The target is pyrroloquinoline quinone biosynthesis protein D from Methylacidiphilum: MPSTSITSWVYVYQDLIMHSEKIPELSAKAKLKFDEARGKPVLLFPEGLLFLNQTAYRILLLCDGRRTLSEIITELAKDFSADRVAMENDVWEFLLALHEKGLVQFH

The starting binder is an antibody Fv, with heavy and light variable domains: VH: EVQLVESGGGLVQPGGSLRLSCAASGLLLLMRPMRWVRQAPGKGLEWVSLIDIFGDTKYADSVKGRFIISRHNSKNILYLQMNSLRAEDTAVYFCARQRRGGYLDVWGQGTAVTVSA VL: DIQLTQSPSFLSASVGDRVTITCRASQGISSALAWYQQKPGRAPKLLIYAASSLQSGVPSRFSGSGSGTVFTLTISSLQPEDFATYYCQQGYSGSITFGQGTKLEIK

Computed backbone of the complex, before any changes:
């Protein structure tokens, strides 16, 4: 099976433009929790769990089905002085990995 | 800017073990698939291992069964447990962050491993 | 595994020259190819991804082209800081592989 990475520059550019208005939402099967026993944020789902770093936890709190990716980036930019395009690319790659596992939906 | 710093390299006898660490730091540090890539003295680059954000792994045939990649997502640390080391494992070991397409967009500066009697 | 063969293995050139390095894959890999620059004692640096896309922060004198089995990296006007070893890498397979390298030295 070919890798999902076989995208031309055109596809990568189109993905960035086309996804800024997407509205990410955690899947109903996924629960965002703080694991009290380990003191770590975690994403729970029927097949298992995913321990999160603080940045990922914060992003998933914003994936409430009410914010576009663009709005999520604007919220993150309040605390980070990083390039907006780079931030959007990094966040999109993370959400897409979760989407491929059925843990995040896009509207 | 995301930065990767490897540690744990050193001199070890054949058959020995070492554990390499890779600490990630930076602003807006997100979890990504990570790889180990090695470079023997005077030689080219050789992929060693891959771990995705969910903990699924892949290994080069040359290290399969001897090396174990793992990660602590909450601490942003990547590990490579190297067992049953051989002289041909002598190399500088780099950790690297993967973007979509299997391209390695951030690299550490490497940690040297020498396997010698 | 997918083998990548670079040509030439060694190249001597002067500042200001136009330089072309070729990478040939043992099978079709679409556009799933990257180019890296590595200086002695340093980590590799991503220059080009998806055959022709320029990585952020990389000077525009670097360009990539090709698809299928033959790919090229071009430096349009060689600068003193460009003397390094260059590697191609395929991302078509999850078992990524690198070319053997091309050492570019000052004439």

The site is largely helical, with hydrophobic target residues such as Leu50, Ile59, Phe80 and Phe94 alongside the acidic pair Asp90 and Glu93. The heavy chain meets it through CDR-H1, with help from CDR-H2, CDR-H3 and the framework. Numbering runs sequentially along each chain, without an antibody scheme. Binder residues are labelled heavy or light, and all others are the target's.

Every structure here, and every gain, loss or tie, is computed rather than measured. Each candidate is built on the current lead, initially the starting design.

## Candidate 1: heavy 32

The heavy p.Arg32Tyr variant is predicted to perform far worse than the current lead. The arginine forms salt bridges with Asp90 and Glu93. Tyrosine lies against both and hydrogen-bonds to Asp90, but carries no charge, which probably matters beside two carboxylates. The binder also shifts, pulling heavy Leu27 off Phe80.

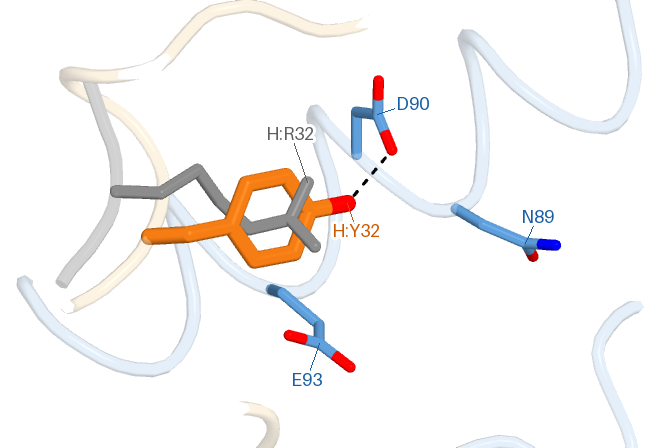
Heavy p.Arg32Tyr near target Asp90 and Glu93, with the old side chain gray, the new one orange and target residues blue. In every panel, a dashed line is a polar contact in that particular model; only those that persist from model to model count as bonds in the text.

## Candidate 2: heavy 29, light 50 and 91

With heavy p.Leu29Ile, light p.Ala50Gly and light p.Gly91Ser, the binder is expected to engage the target less strongly than the current lead. Heavy 29 loses its backbone hydrogen bonds to Asn53 and Thr55, while neither light position makes a lasting contact. Isoleucine branches close to the backbone and may distort the loop, though its effect isn't isolated.

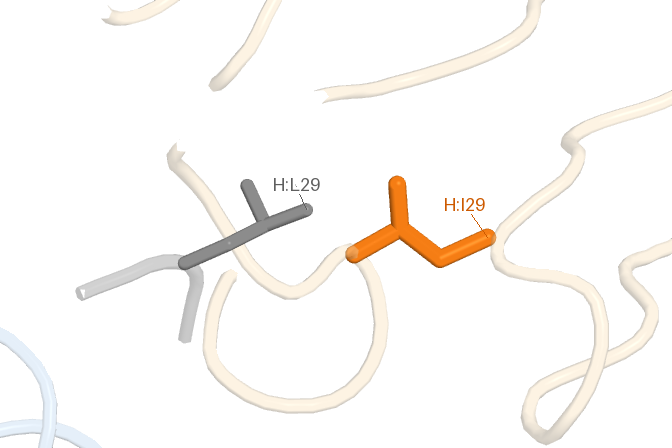
Heavy p.Leu29Ile, with the old binder overlaid on the new pose and no target residue near enough to draw.

## Candidate 3: heavy 30 and 101, light 49

Once heavy p.Leu30Gln, heavy p.Gly101Leu and light p.Tyr49Leu are in place, modelled binding is much looser. Heavy Leu30 nestles among Thr55, Ile59, Asp90, Val91 and Phe94. The polar glutamine leaves them to hydrogen-bond with the backbone of Phe51 and Asn53. Heavy Leu101 reaches Trp9 and light 49 stays off the target, so the vacated, mostly hydrophobic patch is the likeliest cost.

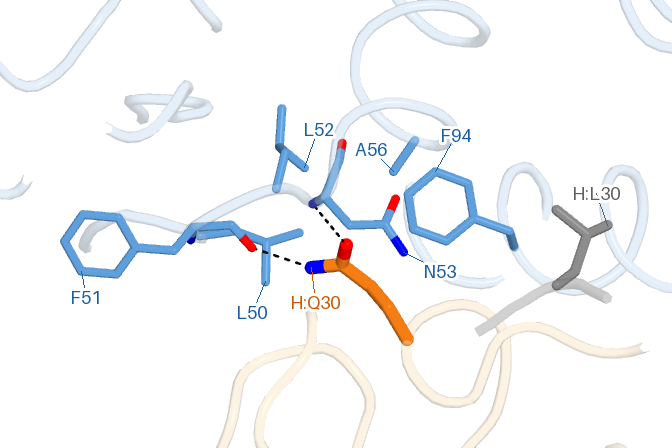
Heavy p.Leu30Gln near target Phe51, Leu52, Asn53 and Phe94, with the old binder overlaid on the new pose.

## Candidate 4: heavy 28, 31 and 100

After heavy p.Leu28Gln, p.Met31Tyr and p.Arg100Ala, the binder is predicted to hold on more loosely than the current lead. Glutamine gives up leucine's packing against Thr55, Phe80 and Met87. Tyrosine keeps methionine's contact with Leu50 and adds hydrogen bonds to the target backbone, while alanine retains only a backbone bond to Glu93. Lost packing may outweigh the new bonds.

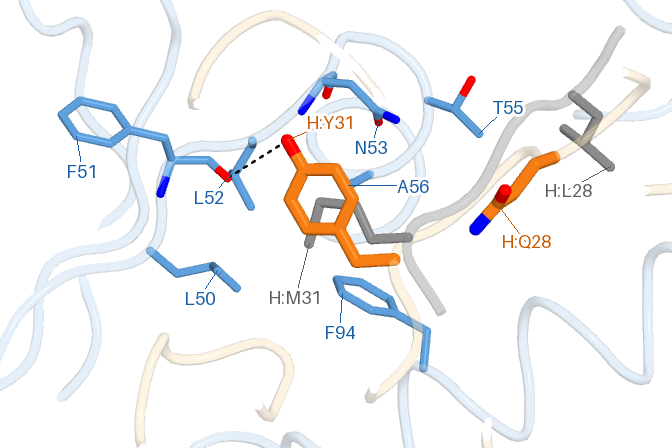
Heavy p.Met31Tyr and p.Leu28Gln near target Leu50, Phe51, Asn53 and Thr55.

## Candidate 5: heavy 32 and 103, light 30

For heavy p.Arg32Ala, heavy p.Tyr103Arg and light p.Ser30Tyr together, computed affinity declines sharply. Alanine cannot bridge to Asp90 and Glu93, heavy 103 stays clear of the target, and light Tyr30 picks up Ile6. Heavy Arg99 now pairs with Asp90, but that apparently falls short as the pose moves and heavy Leu28 leaves Phe80 and Met87.

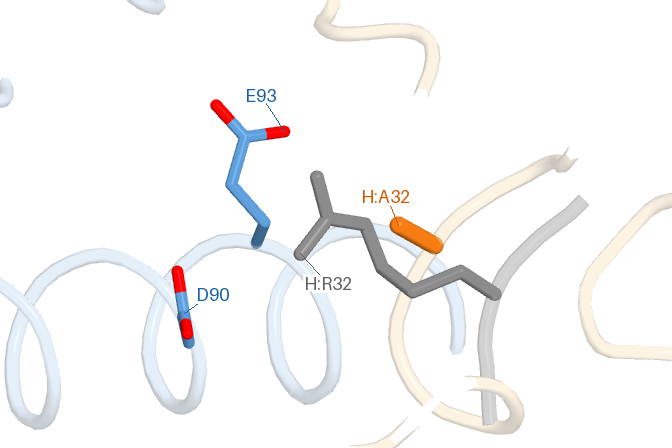
Heavy p.Arg32Ala beside target Asp90 and Glu93.

## Candidate 6: heavy 29, 31 and 32

The variant with heavy p.Leu29Ile, p.Met31Phe and p.Arg32Tyr, set against the current lead, is a far weaker binder in the model. Heavy 29 again loses its backbone bonds and heavy 32 its salt bridges. Heavy 31 moves from Leu50, Leu52 and Asn53 to Ala56, Ile59, Asp90 and Phe94. The tyrosine was costly by itself, so this says little about the other mutations.

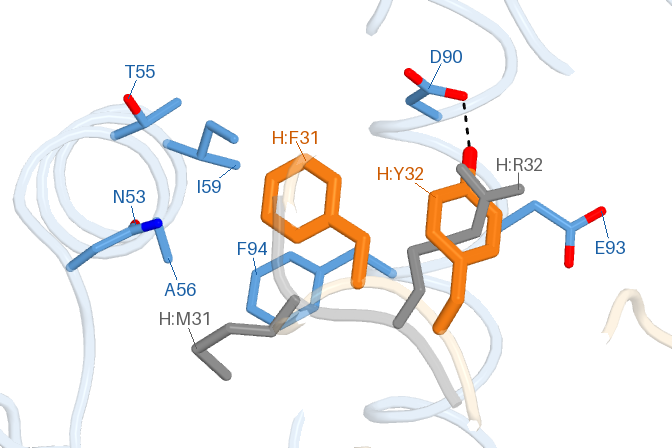
Heavy p.Met31Phe and p.Arg32Tyr near target Ile59, Asp90, Glu93 and Phe94.

## Candidate 7: heavy 27

The heavy p.Leu27Val variant is predicted to perform better than the current lead. Both side chains rest on Phe80, but the pose adjusts so that heavy His72 hydrogen-bonds to Lys40 and heavy Arg100 meets Tyr11. The shorter hydrophobe may let the rest of the binder settle more comfortably. This becomes the current lead.

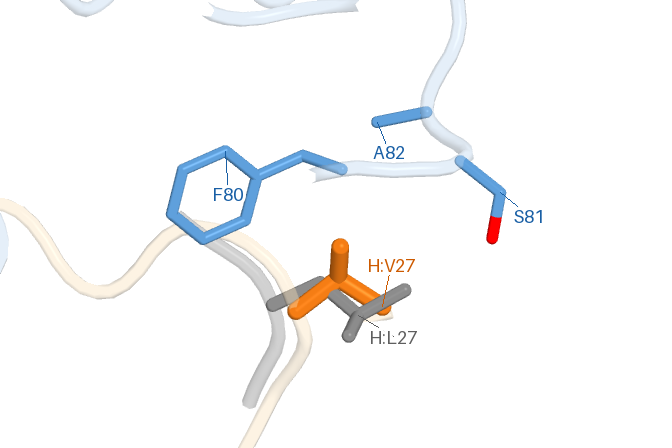
Heavy p.Leu27Val beside target Phe80, Ser81 and Ala82.

## Candidate 8: heavy 99, light 31 and 53

With heavy p.Arg99Asn, light p.Ser31Ala and light p.Ser53Thr, the binder is expected to engage far less strongly than the current lead. Heavy Arg99 forms a salt bridge with Glu93 in that lead, whereas the short, neutral asparagine only grazes it. Light Ala31 brushes Trp9 and light 53 stays clear, leaving the lost charge as the main suspect.

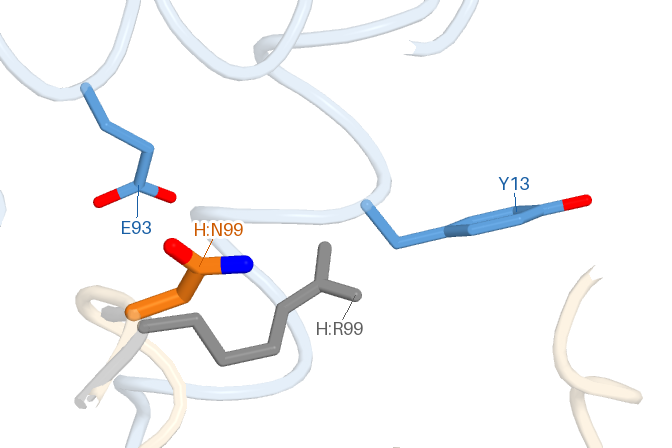
Heavy p.Arg99Asn near target Tyr13 and Glu93.

## Candidate 9: heavy 101

Once heavy p.Gly101Val is introduced, predicted binding loosens. The glycine only skims Tyr11 and valine makes no lasting contact, but neighbouring heavy Arg100 loses its packing against Tyr11 and Glu93. Glycine allows backbone angles that larger residues resist, so it may help position that arginine.

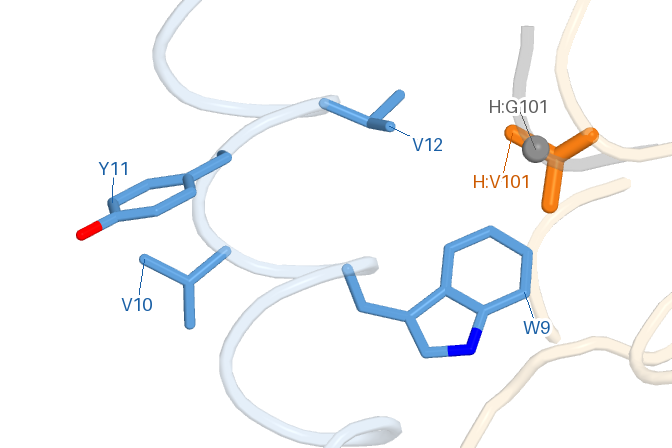
Heavy p.Gly101Val near target Trp9, Val10, Tyr11 and Val12.

## Candidate 10: heavy 54

After heavy p.Phe54His, the modelled hold on the target is far looser than the current lead's. Phenylalanine sits among Leu50, Leu98, Leu103 and Lys101, surroundings that probably suit a greasy ring better than a polar one. The variant cannot be placed reliably on the target, so its contacts are unknown.

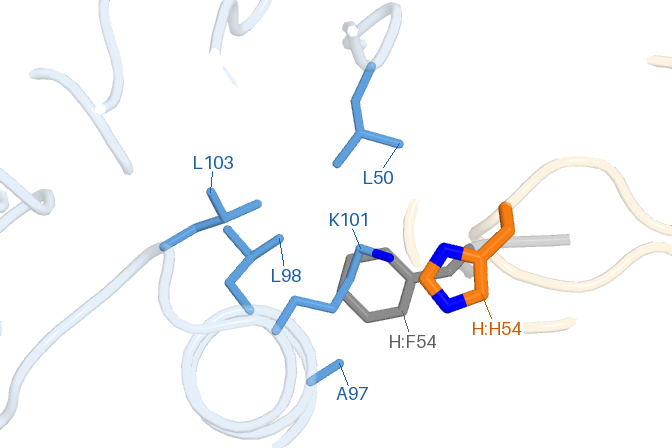
Heavy p.Phe54His near target Leu50, Leu98, Lys101 and Leu103.

## Candidate 11: heavy 32

For heavy p.Arg32Tyr, now alongside heavy Val27, predicted affinity falls steeply. Tyrosine hydrogen-bonds to Asp90 but replaces neither salt bridge, and heavy Val27 and Leu28 slip off Phe80. As in candidate 1, the charge seems to help hold the whole loop in place.

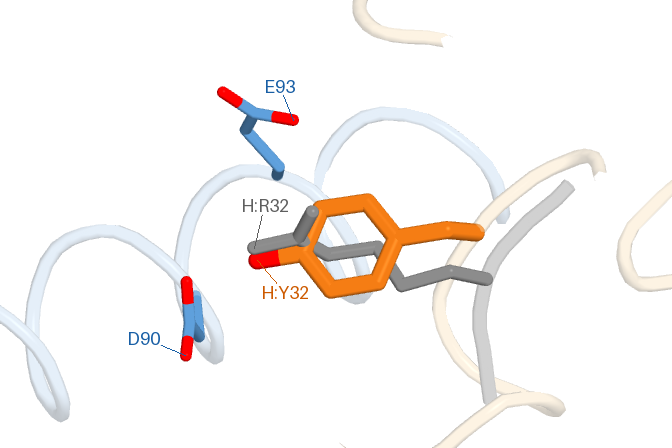
Heavy p.Arg32Tyr beside target Asp90 and Glu93.

## Candidate 12: heavy 28, 52 and 56

The variant with heavy p.Leu28Arg, p.Asp52Asn and p.Asp56Arg is computed to be a much weaker binder than the current lead. Its placement is too uncertain to read contacts from. Arginine would plausibly fit poorly where leucine meets Phe80 and Met87, and a positive heavy 56 might repel nearby Lys101. Heavy Asp52 had only a glancing contact with Ser5.

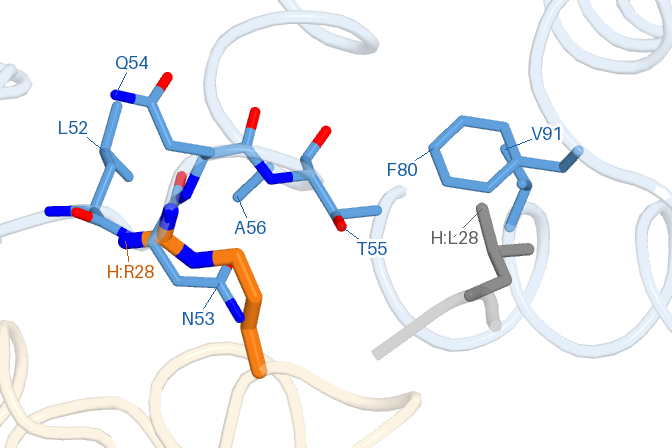
Heavy p.Leu28Arg near target Thr55, Phe80 and Val91, with the variant overlaid on the earlier design's pose.

## Candidate 13: heavy 33, 54 and 57

Combining heavy p.Pro33Leu, p.Phe54Ile and p.Thr57Leu gives a variant predicted to perform worse than the current lead. Isoleucine keeps Lys101 but loses phenylalanine's contacts with Leu50, Leu98 and Leu103, and neither new leucine settles on the target. Heavy 54 may need a ring's reach as well as hydrophobicity, though the other mutations could contribute.

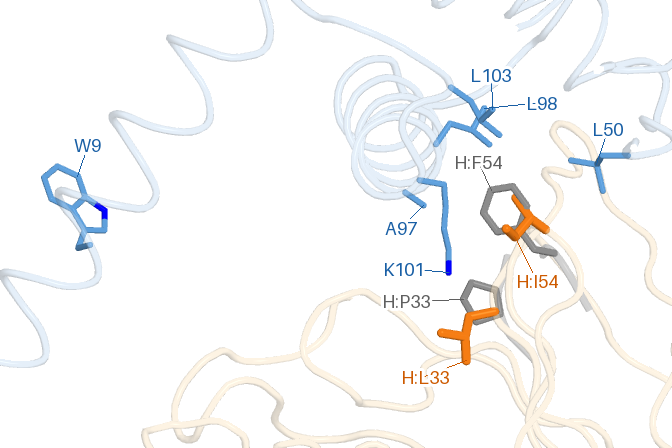
Heavy p.Phe54Ile and p.Pro33Leu near target Trp9, Leu50, Leu98, Lys101 and Leu103.

## Candidate 14: heavy 31

The heavy p.Met31Phe variant is expected to engage much less strongly than the current lead. Flexible methionine lies along Leu50, Leu52, Asn53 and Phe94. The ring keeps Phe94 but turns toward Thr55, Ile59 and Asp90, ground that heavy Leu30 covers in the lead. It seems to displace the loop, since heavy Val27 loses Phe80 and heavy Leu28 loses Met87.

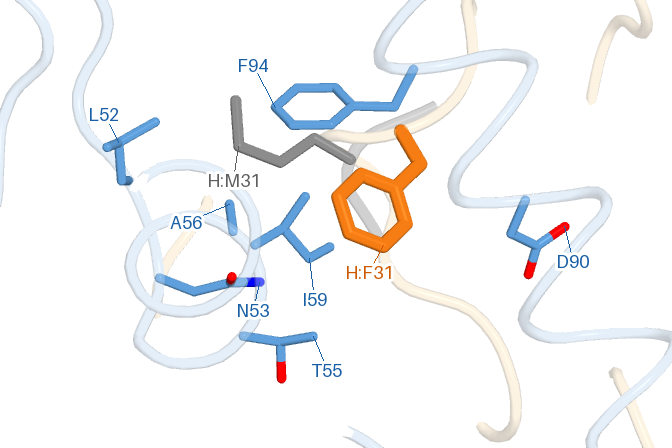
Heavy p.Met31Phe near target Leu52, Thr55, Ile59, Asp90 and Phe94.

## Candidate 15: heavy 28, light 53 and 92

Once heavy p.Leu28Phe, light p.Ser53Ala and light p.Tyr92Gly are in place, the binder is predicted to bind more tightly. Phenylalanine keeps leucine's contacts with Thr55, Phe80 and Met87 and extends to Leu76, Asp90 and Val91, although heavy Val27 leaves Phe80. Neither new light residue holds a target contact. A better-filled hydrophobic pocket is the likely reason, but the ring isn't tested alone. All three mutations carry forward into the current lead.

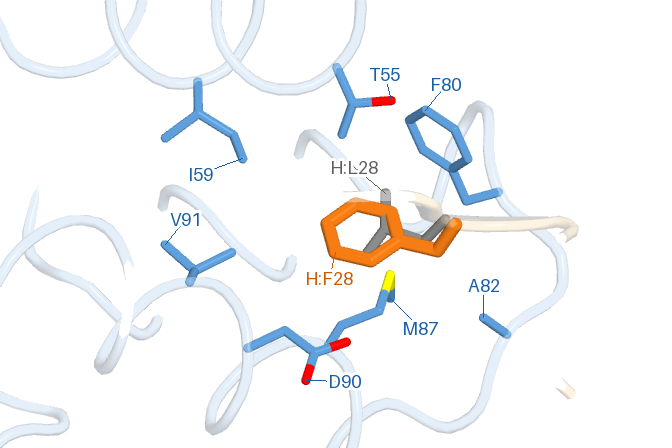
Heavy p.Leu28Phe among target Thr55, Phe80, Met87, Asp90 and Val91.

## Candidate 16: heavy 99

After heavy p.Arg99Asn alone, the binder is computed to hold on far more loosely than the current lead. Here the arginine only grazes Glu93, so losing that contact hardly explains the drop. The pose moves and heavy Phe28 loses Leu76, Met87 and Asp90, suggesting that the charge steadies the binder from a distance.

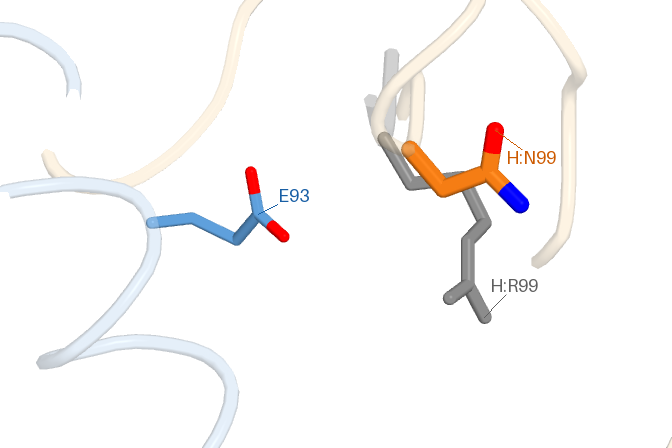
Heavy p.Arg99Asn near target Glu93.

## Candidate 17: heavy 32 and 99, light 54

For heavy p.Arg32Ile, heavy p.Arg99Lys and light p.Leu54Glu together, predicted affinity holds about steady. Isoleucine drops the salt bridges to Asp90 and Glu93, but heavy Lys99 takes up both, and heavy Arg97 also pairs with Asp90. Light 54 stays off the target. The acidic pair apparently can accept its positive partners from another loop. The current lead stays.

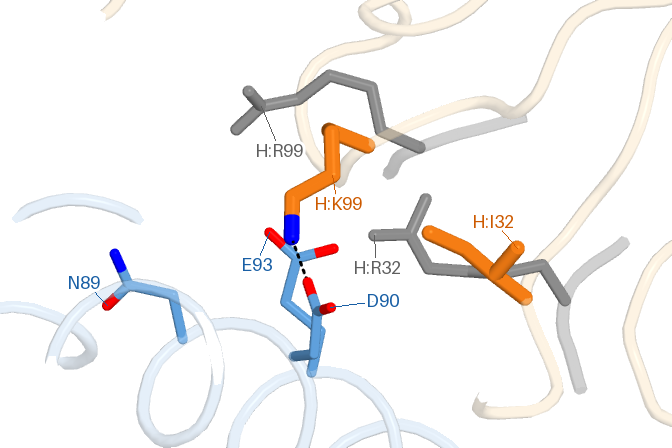
Heavy p.Arg99Lys and p.Arg32Ile near target Asn89, Asp90 and Glu93.

## Candidate 18: heavy 31 and 32, light 53

The variant with heavy p.Met31Phe, heavy p.Arg32Gly and light p.Ala53Ser, set against the current lead, is a weaker binder in the model. Glycine forfeits the salt bridges, the ring again turns toward Ile59 and Asp90, and heavy Phe28 loses much of its pocket. Light 53 remains out of contact, so either heavy mutation could be responsible.

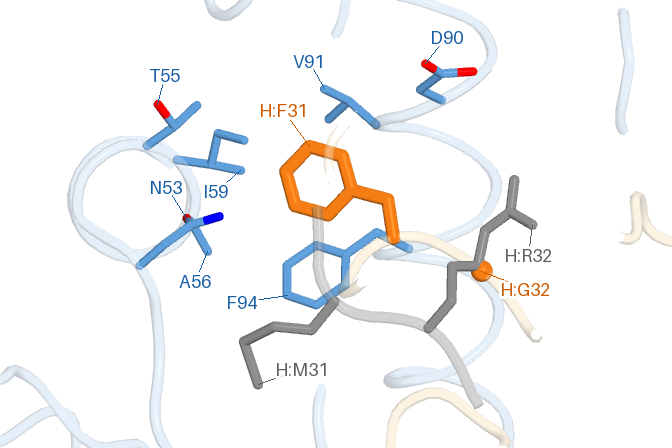
Heavy p.Met31Phe and p.Arg32Gly near target Ile59, Asp90, Glu93 and Phe94.

## What the target wants

The best design is candidate 15, which carries heavy p.Leu27Val, heavy p.Leu28Phe, light p.Ser53Ala and light p.Tyr92Gly. It is predicted to bind better than the start, with a confidently modelled interface.

Its sequence is: VH: EVQLVESGGGLVQPGGSLRLSCAASGVFLLMRPMRWVRQAPGKGLEWVSLIDIFGDTKYADSVKGRFIISRHNSKNILYLQMNSLRAEDTAVYFCARQRRGGYLDVWGQGTAVTVSA VL: DIQLTQSPSFLSASVGDRVTITCRASQGISSALAWYQQKPGRAPKLLIYAASALQSGVPSRFSGSGSGTVFTLTISSLQPEDFATYYCQQGGSGSITFGQGTKLEIK

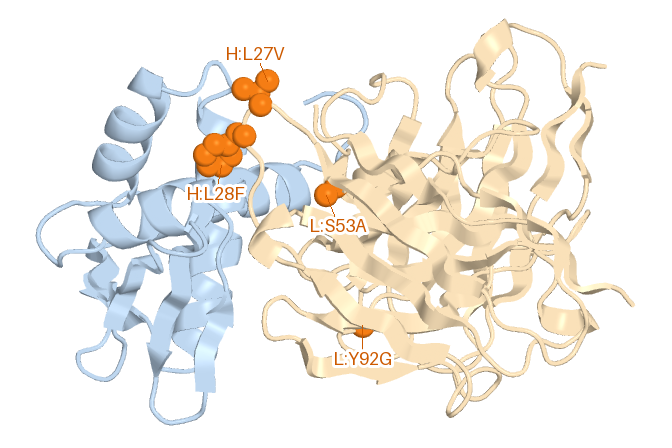
The final complex, with the target pale blue, the binder pale orange and side chains that differ from the start as orange spheres.

The predictions favor a hydrophobic CDR-H1 with each side chain sized to its place. That means a compact valine at heavy 27, phenylalanine at heavy 28 against Phe80 and Met87, leucine at heavy 30 against Ile59 and Val91, and flexible methionine at heavy 31 along Leu50 and Leu52. Heavy Leu29 anchors the loop through backbone bonds to Asn53 and Thr55. In CDR-H2, they favor phenylalanine at heavy 54, among Leu50, Leu98 and Leu103.

They also favor positive charge facing Asp90 and Glu93, supplied by heavy Arg32 with Arg99 nearby, or by heavy Lys99 with Arg97. Heavy Arg100 lies against Glu93 and Leu96 and pairs with Glu100, with glycine preferred beside it at heavy 101. Heavy framework residues add hydrogen bonds to Lys40, Phe51 and Asn53, while the light chain contributes little directly.

On these predictions, avoid polar side chains at heavy 28, 30 and 54, an aromatic ring at heavy 31, and removing the charge at heavy 32 or 99 without a replacement. New contacts seldom appear to make up for pulling CDR-H1 out of its seat.